Client: The target is 8-oxo-dGTP diphosphatase from Eubacteriales.

Target sequence: MSRSEKVILTVLCMVYEDDQILLQDRVKGDWQGLTFPGGHVEKKESFVKAVIREVYEETGLTIYHPRICGIKQFQTKEEERFVIVLFKANQFSGVLTSSEEGEMQWVNRKDLSQLHLAEDFMELLQIFDSEDLNEFYYKEETMDCEICIY

Starting binder: QPPPPRTETQVYAAMFRAIEEWREEVGSRSGNPSIKLRKRVDPDDPDDVPPRAEFHDPDGNTLELKYNKDGRLLERREERR

Co-folded model of the target and the binder:
């Protein structure tokens, strides 16, 4: 038996300046919400280059010195390991643009509770904001939806 | 009329604020902390489990929070090493 497993590798980035966070307001699909820019890591691509590329593609901004702050991961029902490498960056350049997938907008942290946020947003924010929380893990051993943050 | 129930975002914001305040109070700044959450999956299902959180650190400091279906805190339990 192989010691490998099928993996879906993705990145997300909290691009921020002071209390402002850059979020995407998706305009398609059911039960969307404000979410962080990001996407798939391509074959043979480094994670750092992937996050820089994805942020540029979705926002028009070039980020500098992105830092890994954690991982979200879980097993899918298809027995694949879904991995989201979480980055943050507070240095960037360029002109913010929106895409056909949704508007990009700067959101003040104080306004988050008034907005329609993507599922698990507040949990991810704890990892982005912490020096000692590293992982968002879905535990699906029971019928309950249990989240572990380590 | 009674006030509307808290939104999921409001509950989680309050929950994480309480955890951070507890960590500052007991000086929990290092080691391998653990937070376990149980989410409300379907707010329209009367049998759905109410939101709750458990914080633990390696020193034995713990905080447990339990909320009702309106998103208000029902129970807070603390343990210090």
């Amino acid at each position: 038996m192989s010691r490998s497993e099928k993996v879906i590798l993705t990145v997300l980035c909290m691009v921020y300046e002071d209390d402002q966070i850059l979020l995407q307001d998706r305009v398609k699909g059911d039960w969307q919400g404000l979410t962080f820019p990001g996407g798939h890591v391509e074959k043979k691509e480094s994670f750092v280059k992937a996050v820089i590329r994805e942020v540029y593609e979705e926002t028009g901004l070039t980020i500098y010195h992105p830092r890994i702050c954690g991982i979200k991961q879980f097993q899918t029902k298809e027995e694949e390991r879904f991995v989201i490498v979480l980055f943050k960056a507070n240095q960037f350049s360029g002109v913010l643009t929106s895409s056909e997938e949704g508007e990009m907008q700067w959101v003040n942290r104080k306004d988050l509770s008034q907005l329609h946020l993507a599922e698990d947003f507040m949990e991810l924010l704890q990892i982005f904001d912490s020096e000692d929380l590293n992982e968002f893990y879905y535990k699906e051993e029971t019928m309950d939806c249990e989240i572990c943050i380590y | 009329q009674p006030p509307p129930p808290r939104t999921e975002t409001q509950v989680y914001a309050a929950m994480f604020r309480a955890i951070e305040e507890w960590r500052e109070e007991v000086g929990s700044r290092s080691g391998n902390p653990s937070i376990k959450l149980r989410k409300r999956v379907d707010p329209d299902d009367p049998d759905d489990v109410p939101p709750r959180a458990e914080f633990h650190d390696p020193d034995g400091n713990t905080l447990e929070l339990k909320y009702n279906k309106d998103g208000r805190l029902l129970e807070r339990r603390e343990e210090r090493r």

Consultant: All structures and binding effects discussed here are computed predictions, not measurements.

Client: What do the binder replacements R29Y and I35T do?

Consultant: Computed binding goes down sharply, and no reliable complex emerges. In the parent, meaning the best design so far, strand residue I35 rests against target L133 and pairs backbones with target I149, while loop residue R29 has no lasting contact. Threonine may be too polar for that spot.

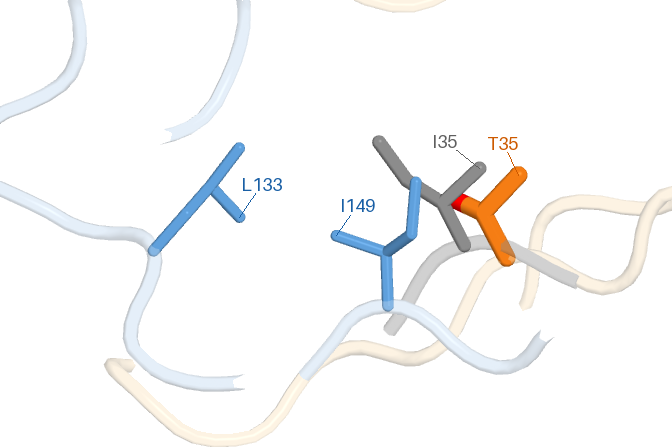
I35T beside target L133 and I149, with the old side chain gray, the new one orange and target residues blue. The close-ups each come from a single predicted structure, whose polar contacts are dashed; the text counts only contacts that most of the models share.

Client: What about R29F with I35R?

Consultant: This variant is far inferior by the score and cannot be placed with confidence. A charge beside hydrophobic target L133 is plausibly costly, though R29F may contribute.

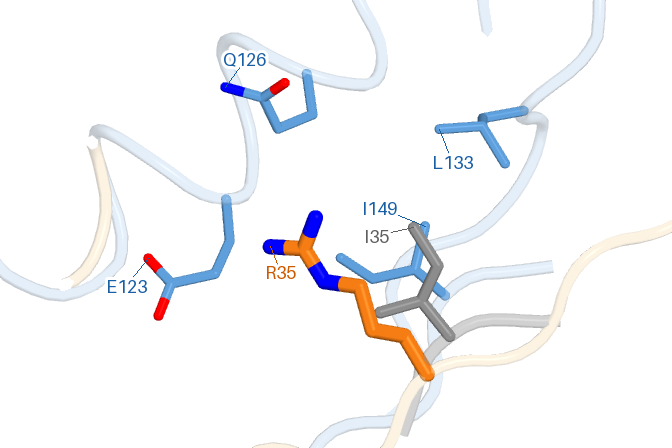
I35R overlaid on the parent's pose, near target L133 and I149.

Client: And R23T with R38Q?

Consultant: The calculation strongly disfavors it. Binder R23 and R38 form salt bridges with target D132 and D144, respectively. Neutral side chains cannot, which may explain why no dependable binding mode remains.

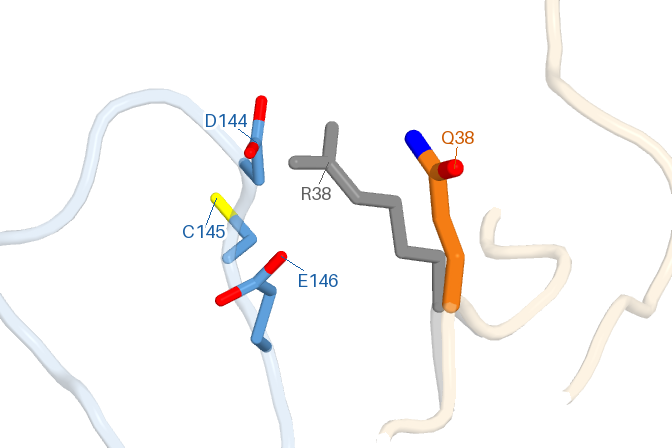
R38Q near target D144, C145 and E146.

Client: How do T9N, F16L, R29M and P33F fare together?

Consultant: The modelled interface deteriorates. In the parent's helix, T9 and F16 both lie against target M122, while loop residue P33 meets target L133. The variant's placement is uncertain, so its contacts cannot single out a cause.

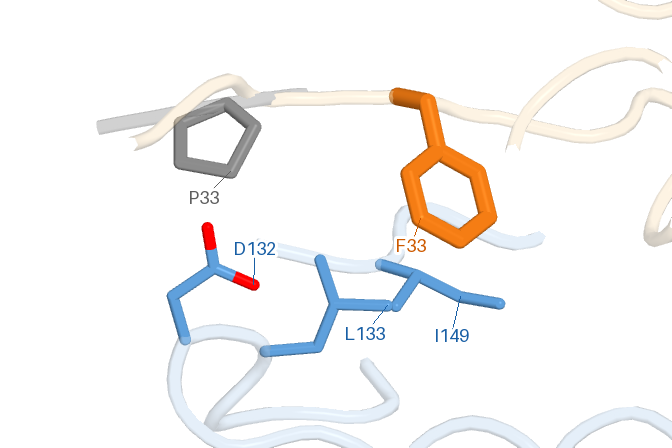
P33F overlaid on the parent's pose, near target D132, L133 and I149.

Client: What happens with Q10E and L37I?

Consultant: Computed binding goes up, and this becomes the parent. I37 keeps the backbone hydrogen bond to target I147 but gives up leucine's packing against target E123 and I147. Binder position 10 only grazes target S113 either way. These contacts do not explain the gain.

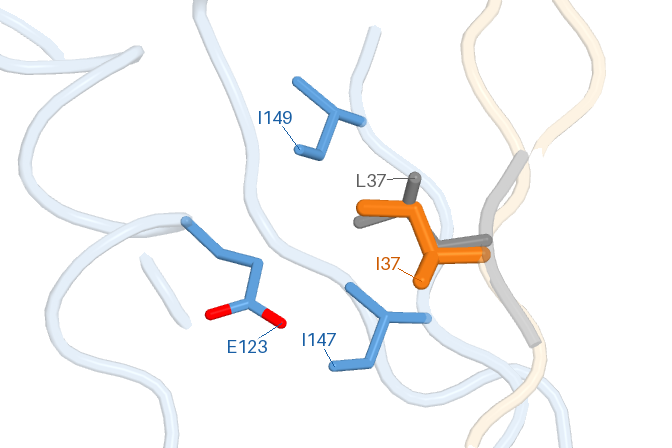
L37I beside target E123, I147 and I149.

Client: And T9N, Y12V, S30P and V49P?

Consultant: The modelled interface improves, and all four carry forward. N9 keeps target M122 but leaves S113 and L117, and the smaller V12 still reaches target M122 and E123. P30 and P33 now press against target D132, which also gains a hydrogen bond from the binder's G31 backbone, and I35 regains target L133. Proline at 30 may steady this loop, though no replacement is isolated. P49 has no stable target contact.

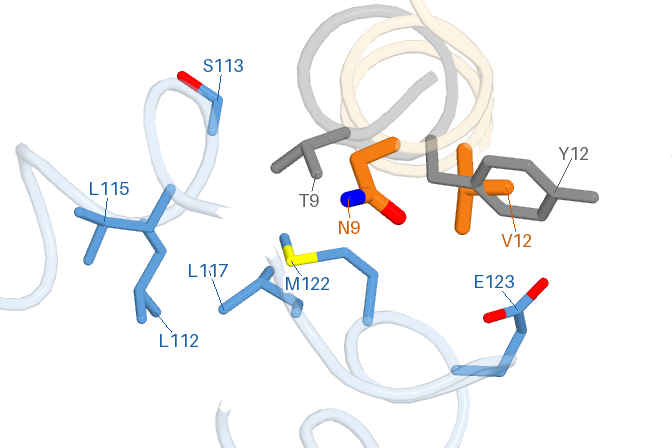
T9N and Y12V near target S113, L117, M122 and E123.

Client: What comes of S34T with K39P?

Consultant: Computed binding is essentially unchanged, so the parent stays. T34 lies against target Y150 as serine does. P39 loses lysine's salt bridges to target D120 and E123 but touches target I147, and new packing there and elsewhere may compensate.

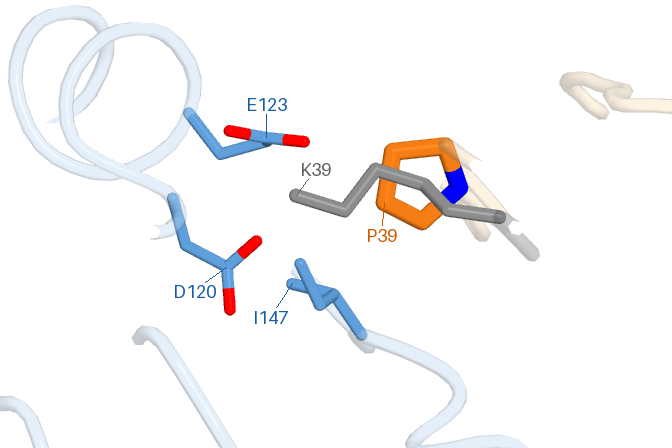
K39P with target D120, E123 and I147.

Client: How about N9Q, R23E, I37V and K39R?

Consultant: The modelled interface deteriorates badly. Q9 hydrogen-bonds to the backbone of target L115, and V37 and R39 preserve their predecessors' polar contacts. However, target D132 loses its salt bridge from binder position 23 and its contacts with binder G31 and P33. Reversing the charge facing that aspartate is a likely cause.

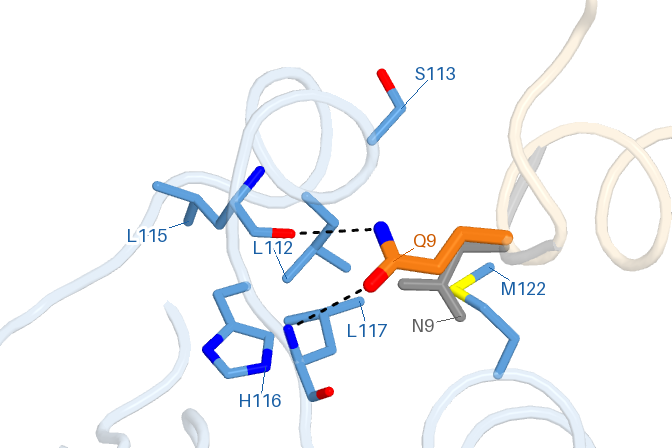
N9Q near target L115, L117 and M122.

Client: And F16R with S34V?

Consultant: The variant is inferior by the score. F16 sits against target E123, Q126 and I149; arginine keeps only Q126 of these, gaining a salt bridge to target D129 but approaching positive target R109. V34 retains target Y150. The new ion pair apparently does not repay the lost aromatic packing.

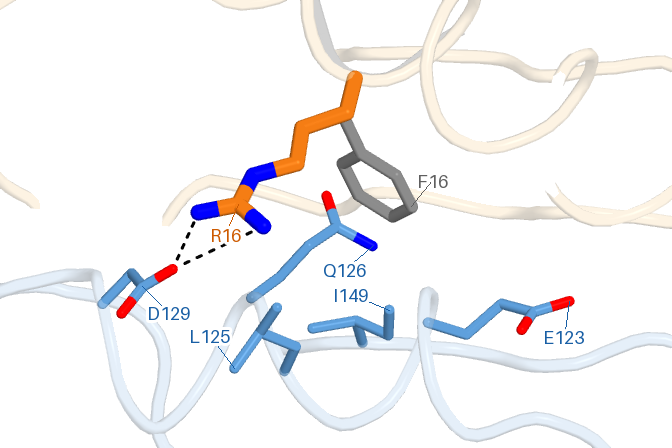
F16R among target E123, Q126, D129 and I149.

Client: What do N9F, P33K, I37Y and R38K give?

Consultant: Computed binding goes down steeply. F9 spreads across target L112, S113, L117 and M122, and Y37 adds packing on target I147. K33 forms a salt bridge with target D132, but the G31 hydrogen bond disappears, binder positions 33 and 35 leave target L133, and K38 lacks the bridge to target D144. Those losses seem to outweigh the added aromatic contact.

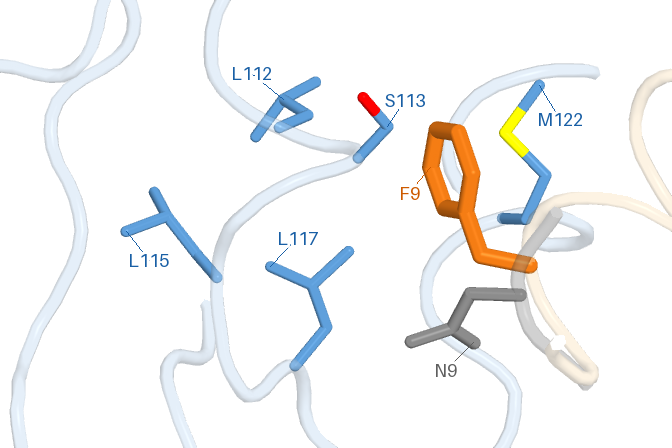
N9F near target L112, S113, L117 and M122.

Client: What about P33D with I37L?

Consultant: It is heavily disfavored by the calculation. L37 recovers contact with target E123, but D33 abandons proline's place against target D132 and L133, and the G31 hydrogen bond goes. Repulsion between the two aspartates may dislodge the loop.

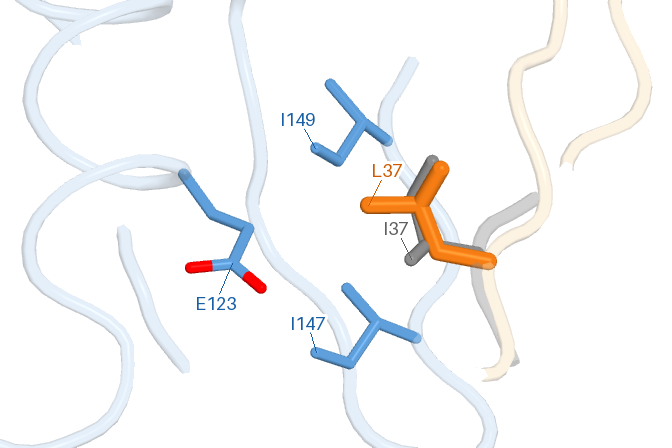
I37L near target E123, I147 and I149.

Client: And N9T, V12Y, S34G and V41P?

Consultant: This variant is far inferior by the score. T9 recovers target S113 and L117, and Y12 covers the same residues as valine. However, G34 only brushes target Y150, P41 loses a faint contact with target C145, I35 leaves target L133, and R38 loses its salt bridge. Flexible glycine may loosen the strand, though the other replacements could share responsibility.

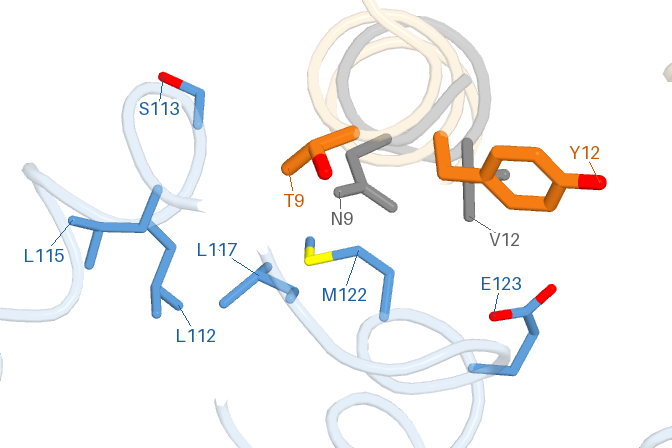
N9T and V12Y near target S113, L117, M122 and E123.

Client: What if only V12Y and I37L are made?

Consultant: Computed binding goes down. L37 again lies against target E123 and I147, but binder positions 12 and 39 stop packing against that glutamate, and I35 leaves target L133. Both replacements restore starting residues, so this supports V12 and I37 as a pair without separating them.

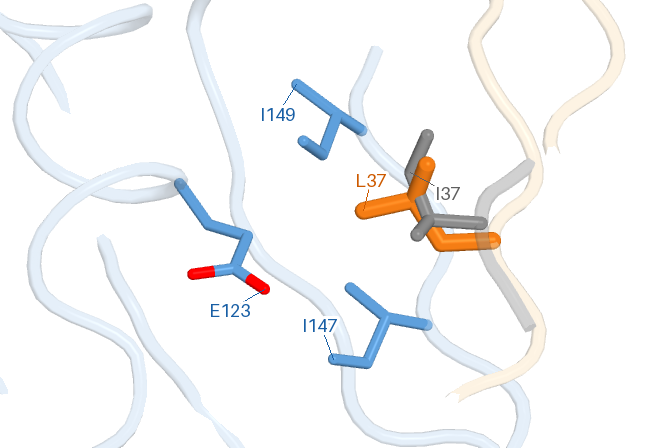
I37L alongside target E123, I147 and I149.

Client: How does F16Y with K36M fare?

Consultant: The calculation disfavors it. Y16 keeps phenylalanine's partners, while M36 retains target E146 but loses C148. The cost could come from burying a hydroxyl or from removing a positive charge near target E146; the contacts do not settle which.

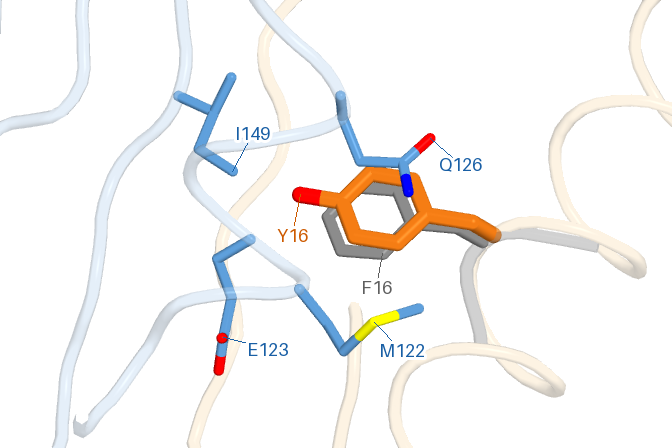
F16Y among target M122, E123, Q126 and I149.

Client: And F16I with R38K?

Consultant: The modelled interface deteriorates. I16 touches target M122 and Q126 but misses E123 and I149, perhaps lacking the ring's reach. K38 again meets target D144 without a salt bridge, suggesting that arginine's longer, forked side chain matters as well as its charge.

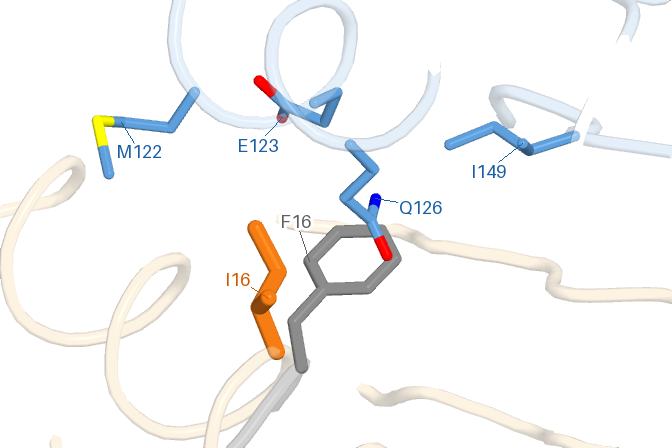
F16I among target M122, E123, Q126 and I149.

Client: What happens with P30V and K36Y?

Consultant: The variant is about level by the score, and the parent stays. Y36 keeps target E146 and C148, adds Y150, and removes a positive charge near target K139. Meanwhile, binder V30 and G31 lose hold of target D132, so a gain in the strand may cancel a loss in the loop.

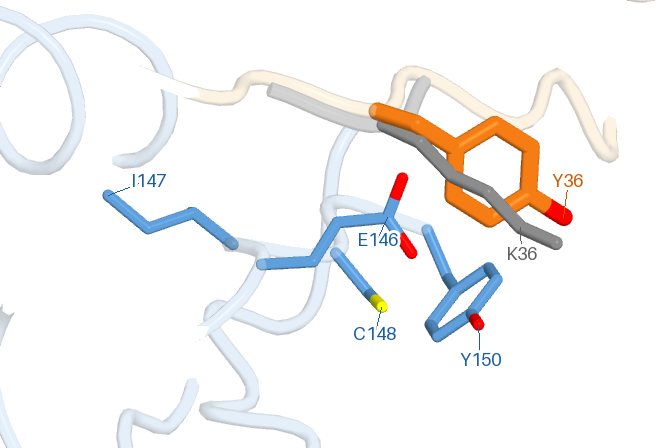
K36Y beside target E146, C148 and Y150.

Client: And K36H with D44P?

Consultant: Computed binding goes up, and both replacements are kept. H36 nestles against target E146, C148 and Y150, hydrogen-bonds to E146 and Y150, and avoids lysine's like-charge approach to target K139. Binder R38 also gains contact with target E146. P44, like the aspartate before it, has no lasting target contact, so histidine is the likelier contributor.

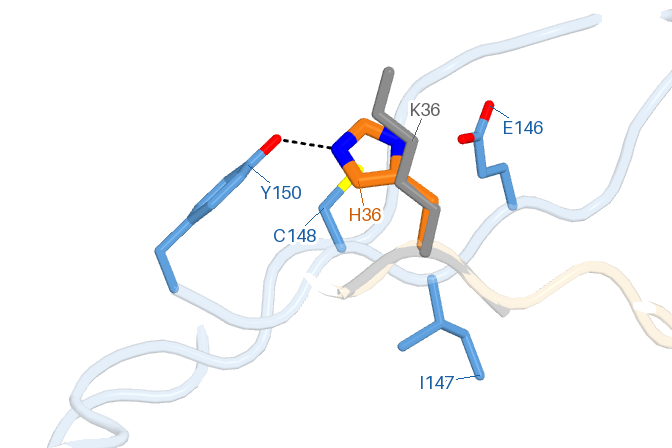
K36H beside target E146, C148 and Y150.

Client: Which design is best overall?

Consultant: That last variant, which is far superior to the start by the score and has a confidently predicted interface. It carries T9N, Q10E, Y12V, S30P, K36H, L37I, D44P and V49P.

Final sequence: QPPPPRTENEVVAAMFRAIEEWREEVGSRPGNPSIHIRKRVDPPDPDDPPPRAEFHDPDGNTLELKYNKDGRLLERREERR

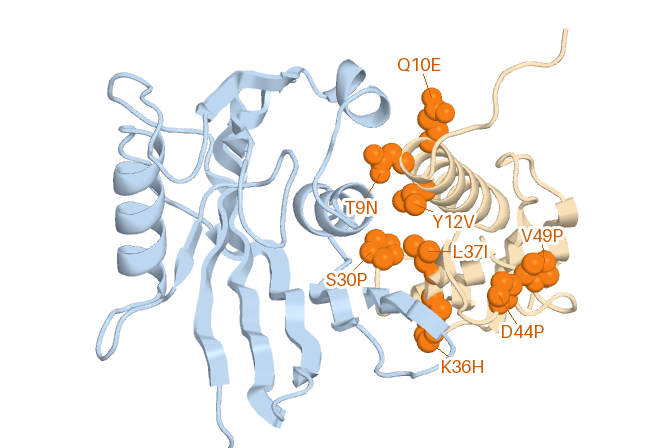
The final complex, with the target pale blue, the binder pale orange and side chains that differ from the start as orange spheres.

Client: What does this target want from a binder?

Consultant: The predictions favor a strand whose I35 and I37 pair backbones with target I149 and I147, with a hydrogen-bonding ring, H36, between them. They favor arginines at binder positions 23 and 38, facing target D132 and D144, and a loop with P30, G31 and P33 around target D132. On the helix, they favor phenylalanine at 16, with compact N9 and V12 against target M122. Binder position 39 appears more tolerant.

Since the replacements come in groups, the warnings are inferences: avoid polar or charged residues at 35, acids at 23 or 33, glycine at 34, lysine at 38, and extra bulk that comes at the expense of the loop's contacts.